Reading a nanobody interface on a ribosomal RNA methyltransferase

A surface that mixes charged side chains, exposed backbone and greasy patches poses a chemical problem: a binder must replace the water it strips from polar groups while fitting closely against the nonpolar ones. Our site is such a surface, on ribosomal RNA large subunit methyltransferase H from Chrysiogenaceae, and our binder is a nanobody.

Target sequence: MKYRLLSTGKIRNKHIQALVADYEGRIHRMVPFESVEIADEKIQSGRPVAAIQKAEGERLLKKIPADACTVVLDEKGKQLSSVELANWIQGMESRYREMIFCIGGALGHGEEVKARADCLLSLSAMTMTHTMARLFAVEQLYRAFAIQKGLPYHNE

Starting nanobody: QVQLVESGGGSVQAGGSLRLSCAASGYTLILKLMGWFRQAPGKEREGVAALKTSTGSTYYADSVKGRFTVSLDNAKNTVYLQMNSLKPEDTALYYCAAAEMVPRLSTDPELFDYWGQGTQVTVSA

In silico complex, binder last:
């Protein structure tokens, strides 16, 4: 199975950018993996949140094949343990050729993206900036693959 | 937090039709698989139909193919089971079920996280 991470917006903090790149590189060495950055919309006074979400969502949805397993990060989504996530991803390998993880911009995903998703996944009950959510997401993805391959990264 | 409520059950003569409804409430965007199950007296619960909410793809048990249709109205958060050409062996308690994670389009009951209370369908000869 091939994996993609679609992330809306840029990481401006160079330390977070370096950590994200490090985890993406670790994932890439374990599985066929691509990370794609989607252009965000400017957040301007007077511009409705829904309009920003819709424009960002349209760009993101154009990158998603109809037959891909699409996992959208959503704070109201299902929370899984690291072992549960690893097992769930592994169980999908017999059903799909591609799995795509989607991270929204600063205002999160619109309803159209959430409706397309095959799973809404929550990384935490706590609110995070999209930049921190991106870092947490790549670390948790790496952890899930490390569990699947029996690497000593996960200590539970 | 998600709740499922079935309606539309009743009695009908063989050859007749019924439409079951399942209204979902709560954060329904999390629901990615919707299904219908049935249980006749003295028998195991069996899967009838399933629908993948992201694509609209459907699955039917062989015993109901061509007679039953599952559909979804996203605006009302309601899934339907249209039952045509009903037979006495279709008599059962019908359950709506839903799942947050979709490993596959299936009626395996272990995949389903939420269940309704059921609605009775009785088909007389």
């Amino acid at each position: 199975m091939k994996y993609r991470l679609l992330s809306t917006g840029k990481i401006r903090n160079k330390h977070i950018q370096a950590l994200v790149a490090d985890y993406e590189g670790r994932i890439h060495r374990m599985v066929p993996f691509e990370s794609v950055e989607i252009a965000d919309e400017k957040i301007q006074s007077g511009r409705p949140v829904a309009a920003i979400q819709k424009a960002e969502g349209e760009r993101l949805l154009k990158k998603i094949p109809a037959d891909a397993c699409t996992v959208v990060l959503d704070e109201k989504g299902k929370q899984l343990s690291s072992v549960e996530l690893a097992n769930w991803i592994q169980g999908m390998e017999s059903r799909y050729r591609e799995m795509i993880f989607c991270i929204g911009g600063a205002l999160g995903h619109g309803e159209e993206v959430k409706a397309r998703a095959d799973c809404l996944l929550s990384l935490s009950a706590m609110t995070m900036t999209h930049t921190m959510a991106r870092l947490f997401a790549v670390e948790q993805l790496y952890r899930a693959f490390a569990i699947q391959k029996g690497l000593p990264y996960h200590n539970e | 937090q998600v709740q499922l409520v079935e309606s539309g059950g009743g009695s009908v003569q063989a050859g007749g039709s019924l439409r079951l409804s399942c209204a979902a409430s709560g954060y329904t965007l999390i629901l990615k698989l919707m299904g219908w199950f049935r249980q006749a007296p003295g028998k195991e619960r069996e899967g009838v139909a399933a629908l993948k909410t992201s694509t609209g793809s459907t699955y039917y048990a062989d015993s109901v193919k061509g007679r039953f249709t599952v559909s979804l109205d996203n605006a009302k958060n309601t899934v339907y089971l249209q039952m045509n050409s009903l037979k006495p062996e279709d008599t059962a308690l019908y359950y709506c079920a839903a799942a947050e994670m979709v490993p596959r389009l299936s009626t395996d009951p272990e995949l389903f996280d939420y269940w309704g209370q059921g609605t009775q369908v009785t088909v007389s000869a």

Numbering is sequential along each chain, with no antibody scheme. All structures here are computed, and every verdict rests on prediction rather than on measured affinity.

At the start, the binder's CDR1 lies across the target's Asp74 to Lys78 loop and Lys114 to Leu120 stretch. CDR2 meets target Tyr96 and Asp118, while CDR3 reaches Lys78, Cys119 and the helical Trp88, Met92 and Arg95. Each trial alters the working design, meaning the best so far.

1. Following Y27F and K32Q, both in CDR1, the target is predicted to be bound far worse than by the starting design. No reliable pose emerges. Binder Tyr27 hydrogen-bonds to target Asp74 and Lys114, and binder Lys32 to the target backbone at Lys114 and Ala117. Phenylalanine lacks the hydroxyl and glutamine lacks the charge, so either could be responsible. Neither is kept.

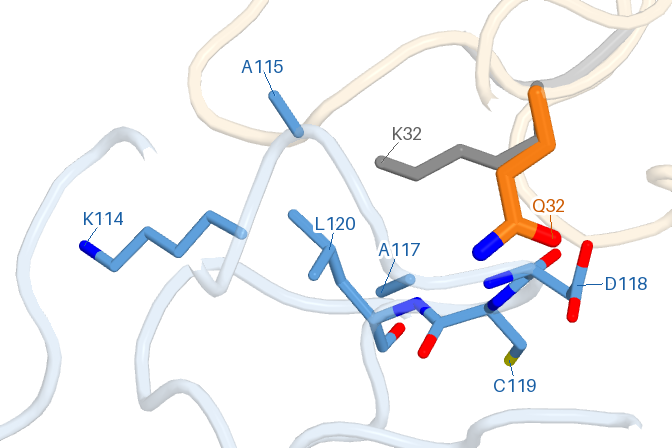
K32Q laid onto the earlier pose near target Lys114, Ala117 and Asp118, with the old side chain gray, the new one orange and target residues blue. Dashes in these pictures mark polar contacts in a single prediction; the discussion ignores those that don't recur across predictions.

2. Swapped into the working design, the CDR1 change L29P boosts predicted binding. Leucine rests against target Lys114 and Ala115, whereas proline keeps only Lys114, and binder Met101 now reaches target Leu80. Proline restricts the backbone, so the benefit may come from loop shape. Pro29 is carried forward.

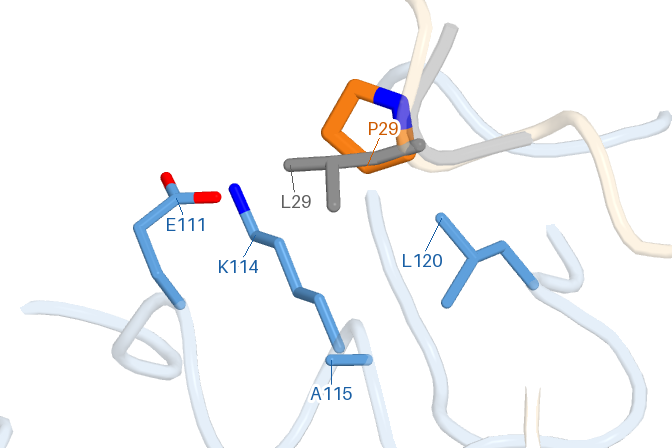
L29P beside target Glu111, Lys114 and Ala115.

3. Think of P29L with P103L, in CDR3, as a predicted downgrade to binding. The restored Leu29 touches target Glu111, Lys114 and Ala115. Leu103 trades target Met92 for Trp88 and makes a backbone hydrogen bond to Arg95, while binder Tyr27 and Ser54 lose some packing. Undoing trial 2 plausibly contributes, but Leu103 cannot be judged separately. Both changes are dropped.

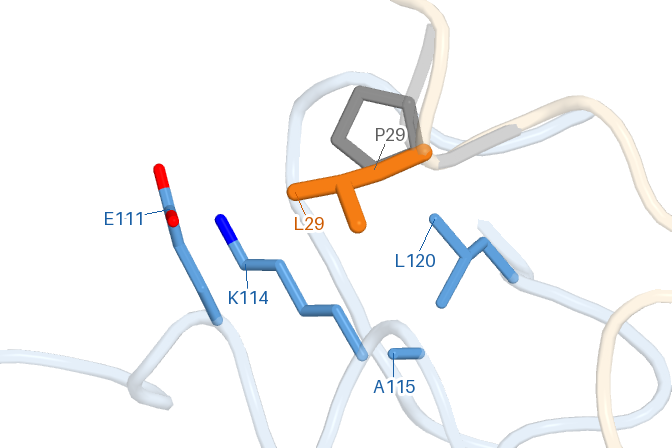
P29L beside target Glu111, Lys114 and Ala115.

4. Once Y27E and S54Y are made, the binder is expected to grip far more loosely than the working design. The model cannot place it with confidence. Glu27 would bring a negative charge toward target Asp74, and Tyr54, in CDR2, replaces a small hydrogen-bond partner of target Asp118 with a large ring. The effects cannot be separated, and the pair is discarded.

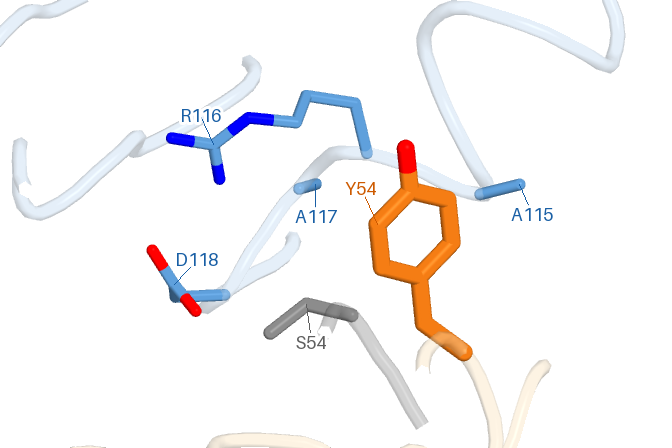
S54Y near target Ala115, Arg116 and Asp118.

5. Following Y27A and I30L, predicted binding is far worse, with no dependable pose. Alanine is too short to make the tyrosine's contacts with target Asp74, Lys76 and Lys114. Leucine shifts the branch point of the CDR1 side chain lying against target Gly77. The missing tyrosine is the likelier cause, though that is an inference. The working design stands.

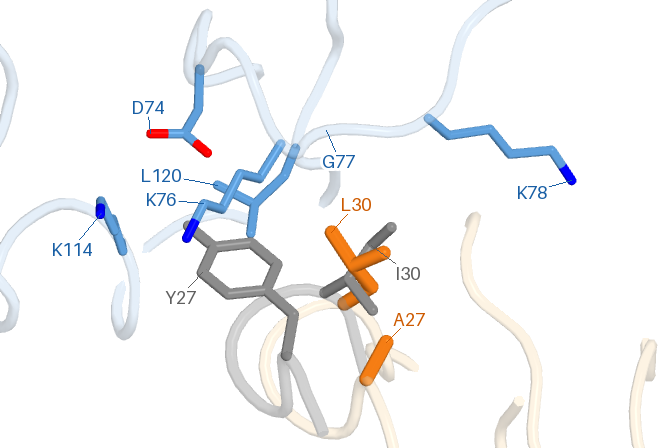
I30L and Y27A among target Asp74, Lys76, Gly77 and Lys114.

6. Swapped in together, Y27F and R104K severely impair predicted binding and leave the pose uncertain. Binder Arg104, in CDR3, sits against the like-charged target Arg95, and lysine retains that charge. Suspicion falls on the lost Tyr27 hydroxyl, which this trial shares with trial 1. Neither change stays.

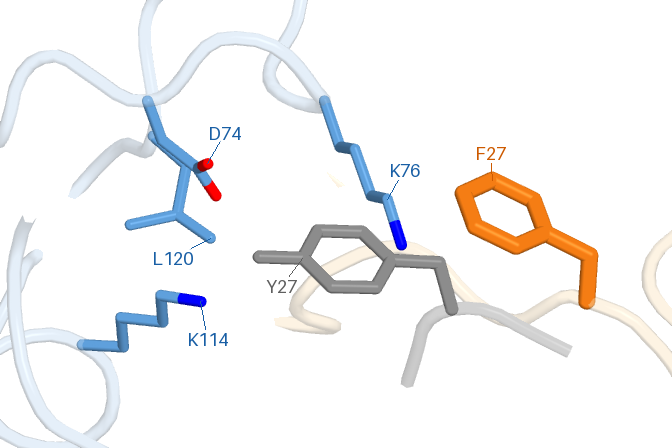
Y27F laid onto the earlier pose near target Asp74, Lys76 and Lys114.

7. Think of Y27N with K32L as a large predicted downgrade. No convincing complex forms in the model. Asparagine can hydrogen-bond but has much less reach than tyrosine. Leucine cannot donate hydrogen bonds to the target backbone at Lys114 and Ala117, as binder Lys32 does. Either loss might suffice, and both changes are set aside.

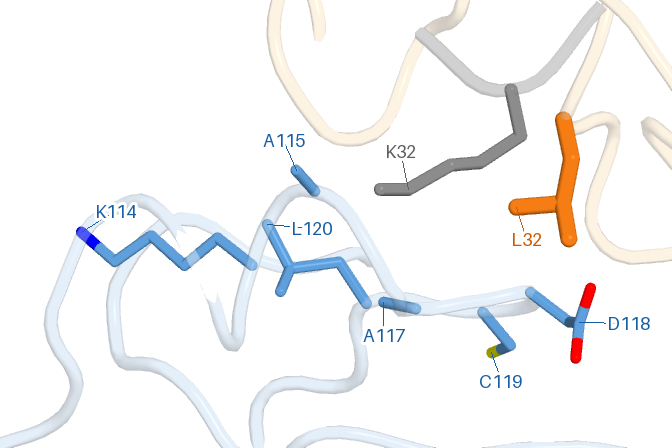
K32L near target Lys114, Ala117 and Asp118.

8. Once E100Q and P103T are made in CDR3, the binder is predicted to grip more tightly. Gln100 gives up the salt bridge to target Lys78 and only grazes the surface. Thr103 keeps proline's contact with target Met92, adds Tyr96 and hydrogen-bonds to Arg95, while the backbone of binder Met101 bonds to target Trp88. Binder Lys52 loses its bonds to target Tyr96 and Asp118. The new contacts along the helix may outweigh the lost salt bridges, but neither change earns the credit alone. Both are carried forward.

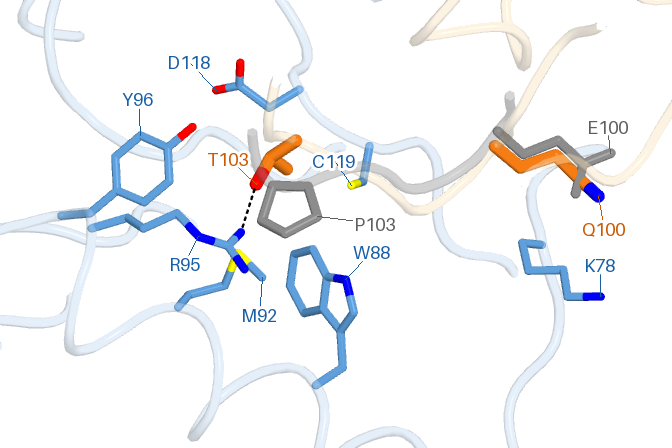
P103T and E100Q with target Lys78, Trp88, Met92, Arg95 and Tyr96.

9. Following S54W and R104Q, the target is expected to be bound far worse, and no trustworthy pose is found. Tryptophan puts a bulky double ring where serine hydrogen-bonds to target Asp118. Glutamine removes the like charge beside target Arg95, but may also lose arginine's packing there. We cannot tell which matters, and neither is kept.

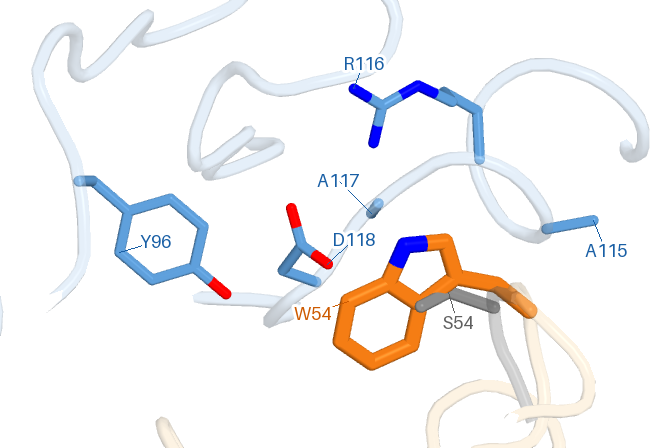
S54W laid onto the earlier pose near target Tyr96, Arg116 and Asp118.

10. Swapped into the working design, S54Y and A99G boost predicted binding. Tyr54 gives up serine's bond to target Asp118 and lies against Ala115 and Arg116. Position 99, in CDR3, has no steady target contact before or after, though glycine may let the loop resettle. Binder Val102 now makes a backbone-to-backbone hydrogen bond with target Asp118, and target Lys78 gains packing from binder Gln100 and a salt bridge from binder Asp113. The cost includes the bonds from the binder's Met101 backbone to target Trp88 and its Thr103 side chain to target Arg95. Both changes are carried forward, and Y27E now looks the likelier culprit in trial 4.

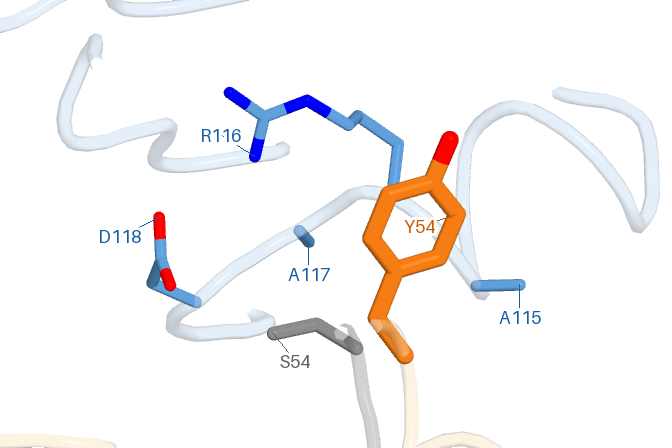
S54Y beside target Ala115, Arg116 and Asp118.

11. Think of Y27L, made alone, as a large downgrade to predicted binding. The binder has no credible placement. Leucine offers nonpolar bulk but no hydrogen bonds for target Asp74 or Lys114, so greasiness alone seems insufficient here. Tyr27 stays.

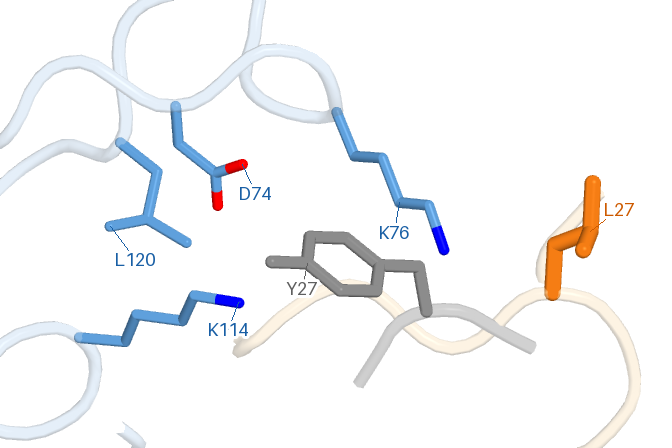
Y27L laid onto the earlier pose near target Asp74, Lys76 and Lys114.

12. Once Y27F is made on its own, the modelled grip is far looser, again without a reliable pose. This is a clean comparison, because the ring remains and only the hydroxyl goes. A hydroxyl can both donate and accept hydrogen bonds, which probably lets binder Tyr27 bridge target Asp74 and Lys114. Its loss could by itself account for trials 1 and 6. The change is rejected.

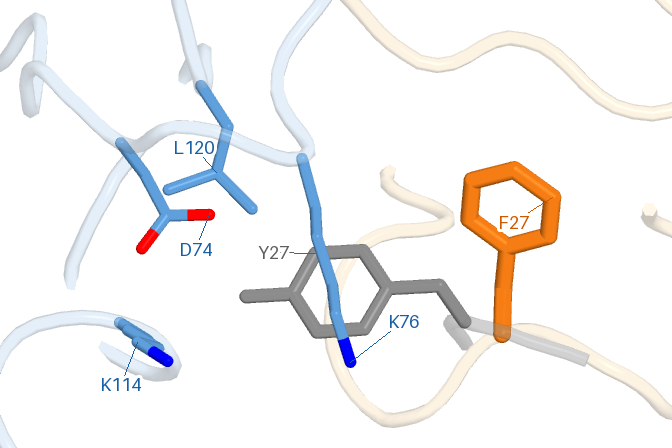
Y27F near target Asp74, Lys76 and Lys114.

13. Following Y54S, the target is predicted to be bound worse than by the working design. Serine regains its bond to target Asp118, and the bond from binder Met101 to target Trp88 returns. However, the ring's contacts with target Ala115 and Arg116 vanish, along with the gains that binder Gln100, Val102 and Asp113 made in trial 10. Since Gly99 is still present, this isolates a benefit of Tyr54, which seems to influence how CDR3 sits. Tyr54 is retained.

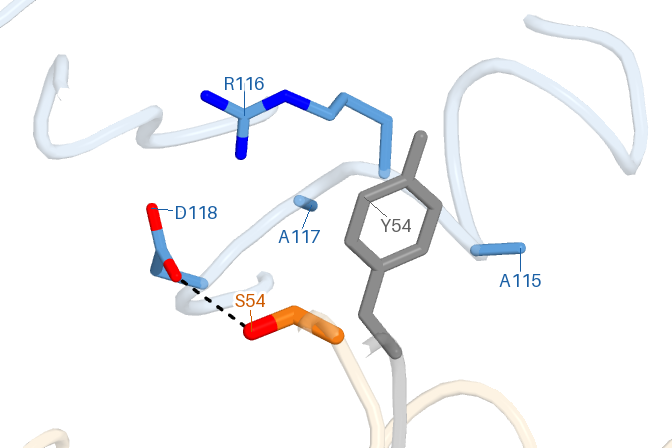
Y54S beside target Ala115, Arg116 and Asp118.

14. Swapped into CDR2, K52W severely impairs predicted binding. Lysine only brushes target Tyr96, and tryptophan makes similarly faint contact with Tyr96 and Asp118. Binder Tyr54 loses target Ala115, while binder Tyr27 gains target Leu120. These small shifts do not explain so large a drop, although added bulk or lost positive charge may matter. Lys52 stays.

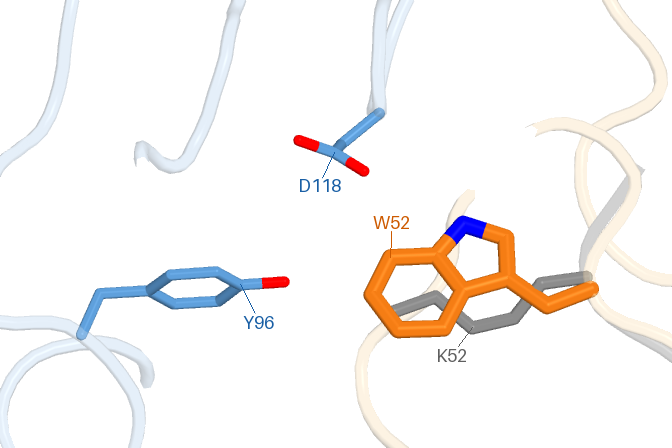
K52W near target Tyr96 and Asp118.

15. Think of P29V with T103I as a large predicted downgrade, with the pose left unresolved. Valine frees the backbone that proline constrains beside target Lys114. In the working design, binder Thr103 hydrogen-bonds to target Trp88 and, through its backbone, to Arg95. Isoleucine is similarly branched but has no hydroxyl. Either change could contribute, and both are dropped.

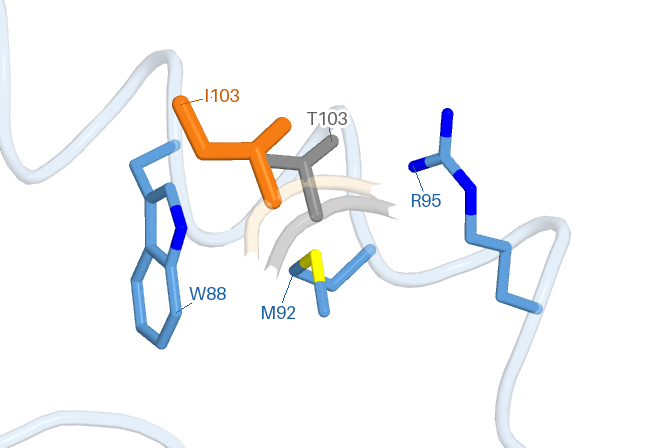
T103I near target Trp88, Met92 and Arg95.

16. Once Y27R and P29S are made, the binder is expected to hold the target far more loosely. Arg27 leans against target Lys76 but loses the hydrogen bonds to Asp74 and Lys114, perhaps because its charge suits the lysines poorly. Ser29 scarcely meets the surface, and binder Ile30 loses target Gly77. CDR1 appears to loosen as a whole, and neither change is kept.

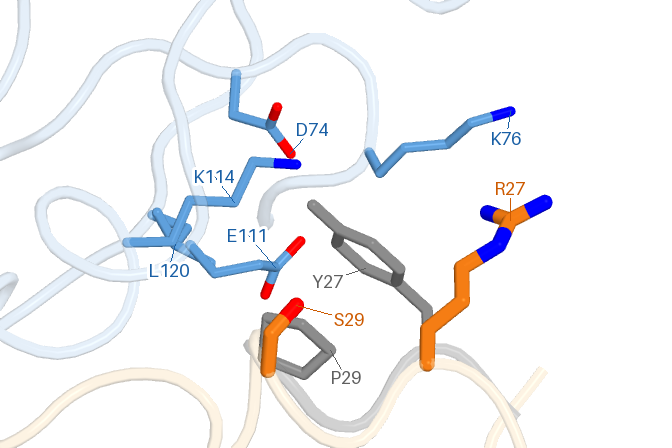
Y27R and P29S near target Asp74, Lys76, Glu111 and Lys114.

17. Following Y27S and M101L, predicted binding is far worse, and no firm pose results. Serine has a hydroxyl but presumably cannot deliver it to target Asp74 and Lys114. Binder Met101 nestles among target Lys78, Leu80, Trp88 and Cys119, where branched leucine might fit differently. Losing Tyr27 is enough to explain the outcome, so we learn little about Leu101. Both are discarded.

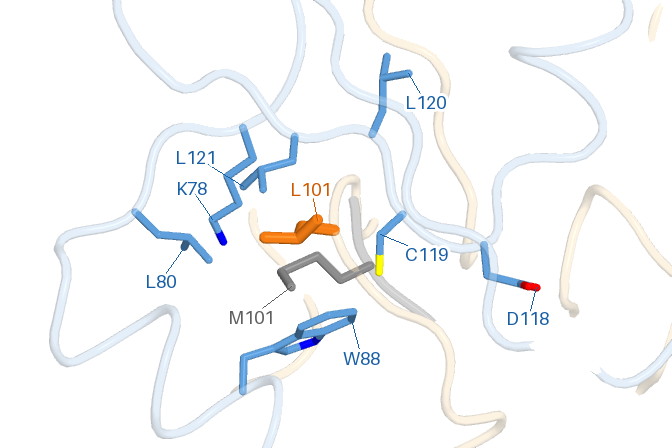
M101L among target Lys78, Leu80, Trp88 and Cys119.

18. Swapped into the working design, Y54Q and T103I impair predicted binding. Gln54 keeps contact with target Arg116 and hydrogen-bonds to its backbone and to Asp118, but loses Ala115. Ile103 keeps the backbone bond to target Arg95 and loses the bond to Trp88. The new polar contacts apparently do not repay the lost ring and hydroxyl. A pose survives with Ile103, hinting that P29V contributed in trial 15. Neither change is kept.

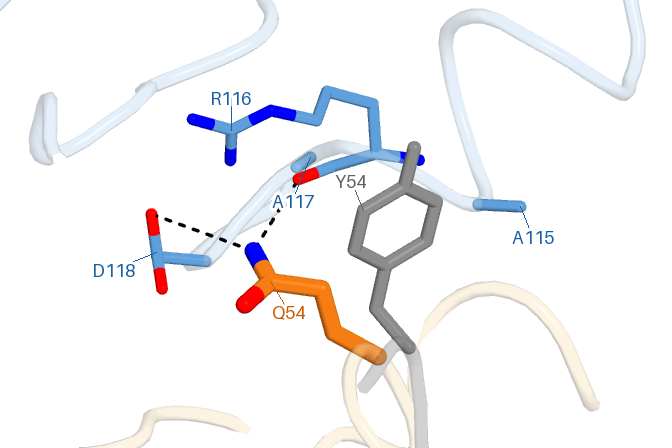
Y54Q beside target Ala115, Arg116 and Asp118.

The best design overall comes from trial 10 and carries L29P, S54Y, A99G, E100Q and P103T. It is predicted to bind far better than the start, with a confidently modelled interface.

Final nanobody: QVQLVESGGGSVQAGGSLRLSCAASGYTPILKLMGWFRQAPGKEREGVAALKTYTGSTYYADSVKGRFTVSLDNAKNTVYLQMNSLKPEDTALYYCAAGQMVTRLSTDPELFDYWGQGTQVTVSA

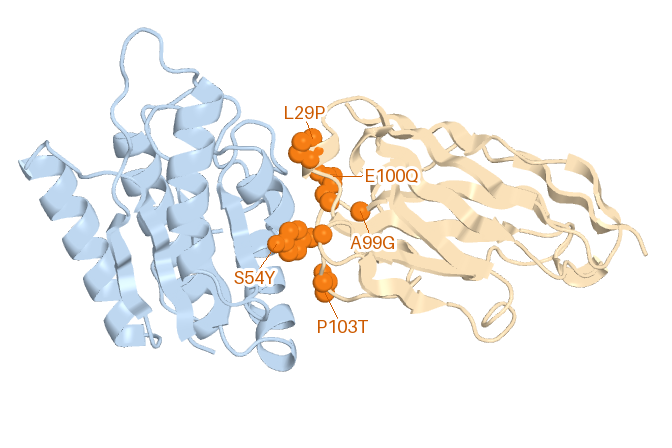
The final complex, with the target pale blue, the binder pale orange and the side chains that differ from the start as orange spheres.

What does this target want? Above all, the predictions favor tyrosine at binder position 27, holding a hydroxyl between target Asp74 and Lys114. They also favor proline at 29 and a tyrosine ring at 54 against target Ala115 and Arg116. Threonine at 103, bonding to target Trp88 and Arg95, is favored alongside Gln100, although neither is tested alone.

The modelled interface also rests on binder Lys32 donating hydrogen bonds to the target backbone, flexible Met101 filling the patch by target Leu80 and Trp88, the Val102 backbone pairing with target Asp118, and binder Asp113 balancing target Lys78. Their individual worth is not isolated. The predictions argue against replacing Tyr27, even with phenylalanine, against tryptophan at 52, and against returning to leucine at 29 or serine at 54.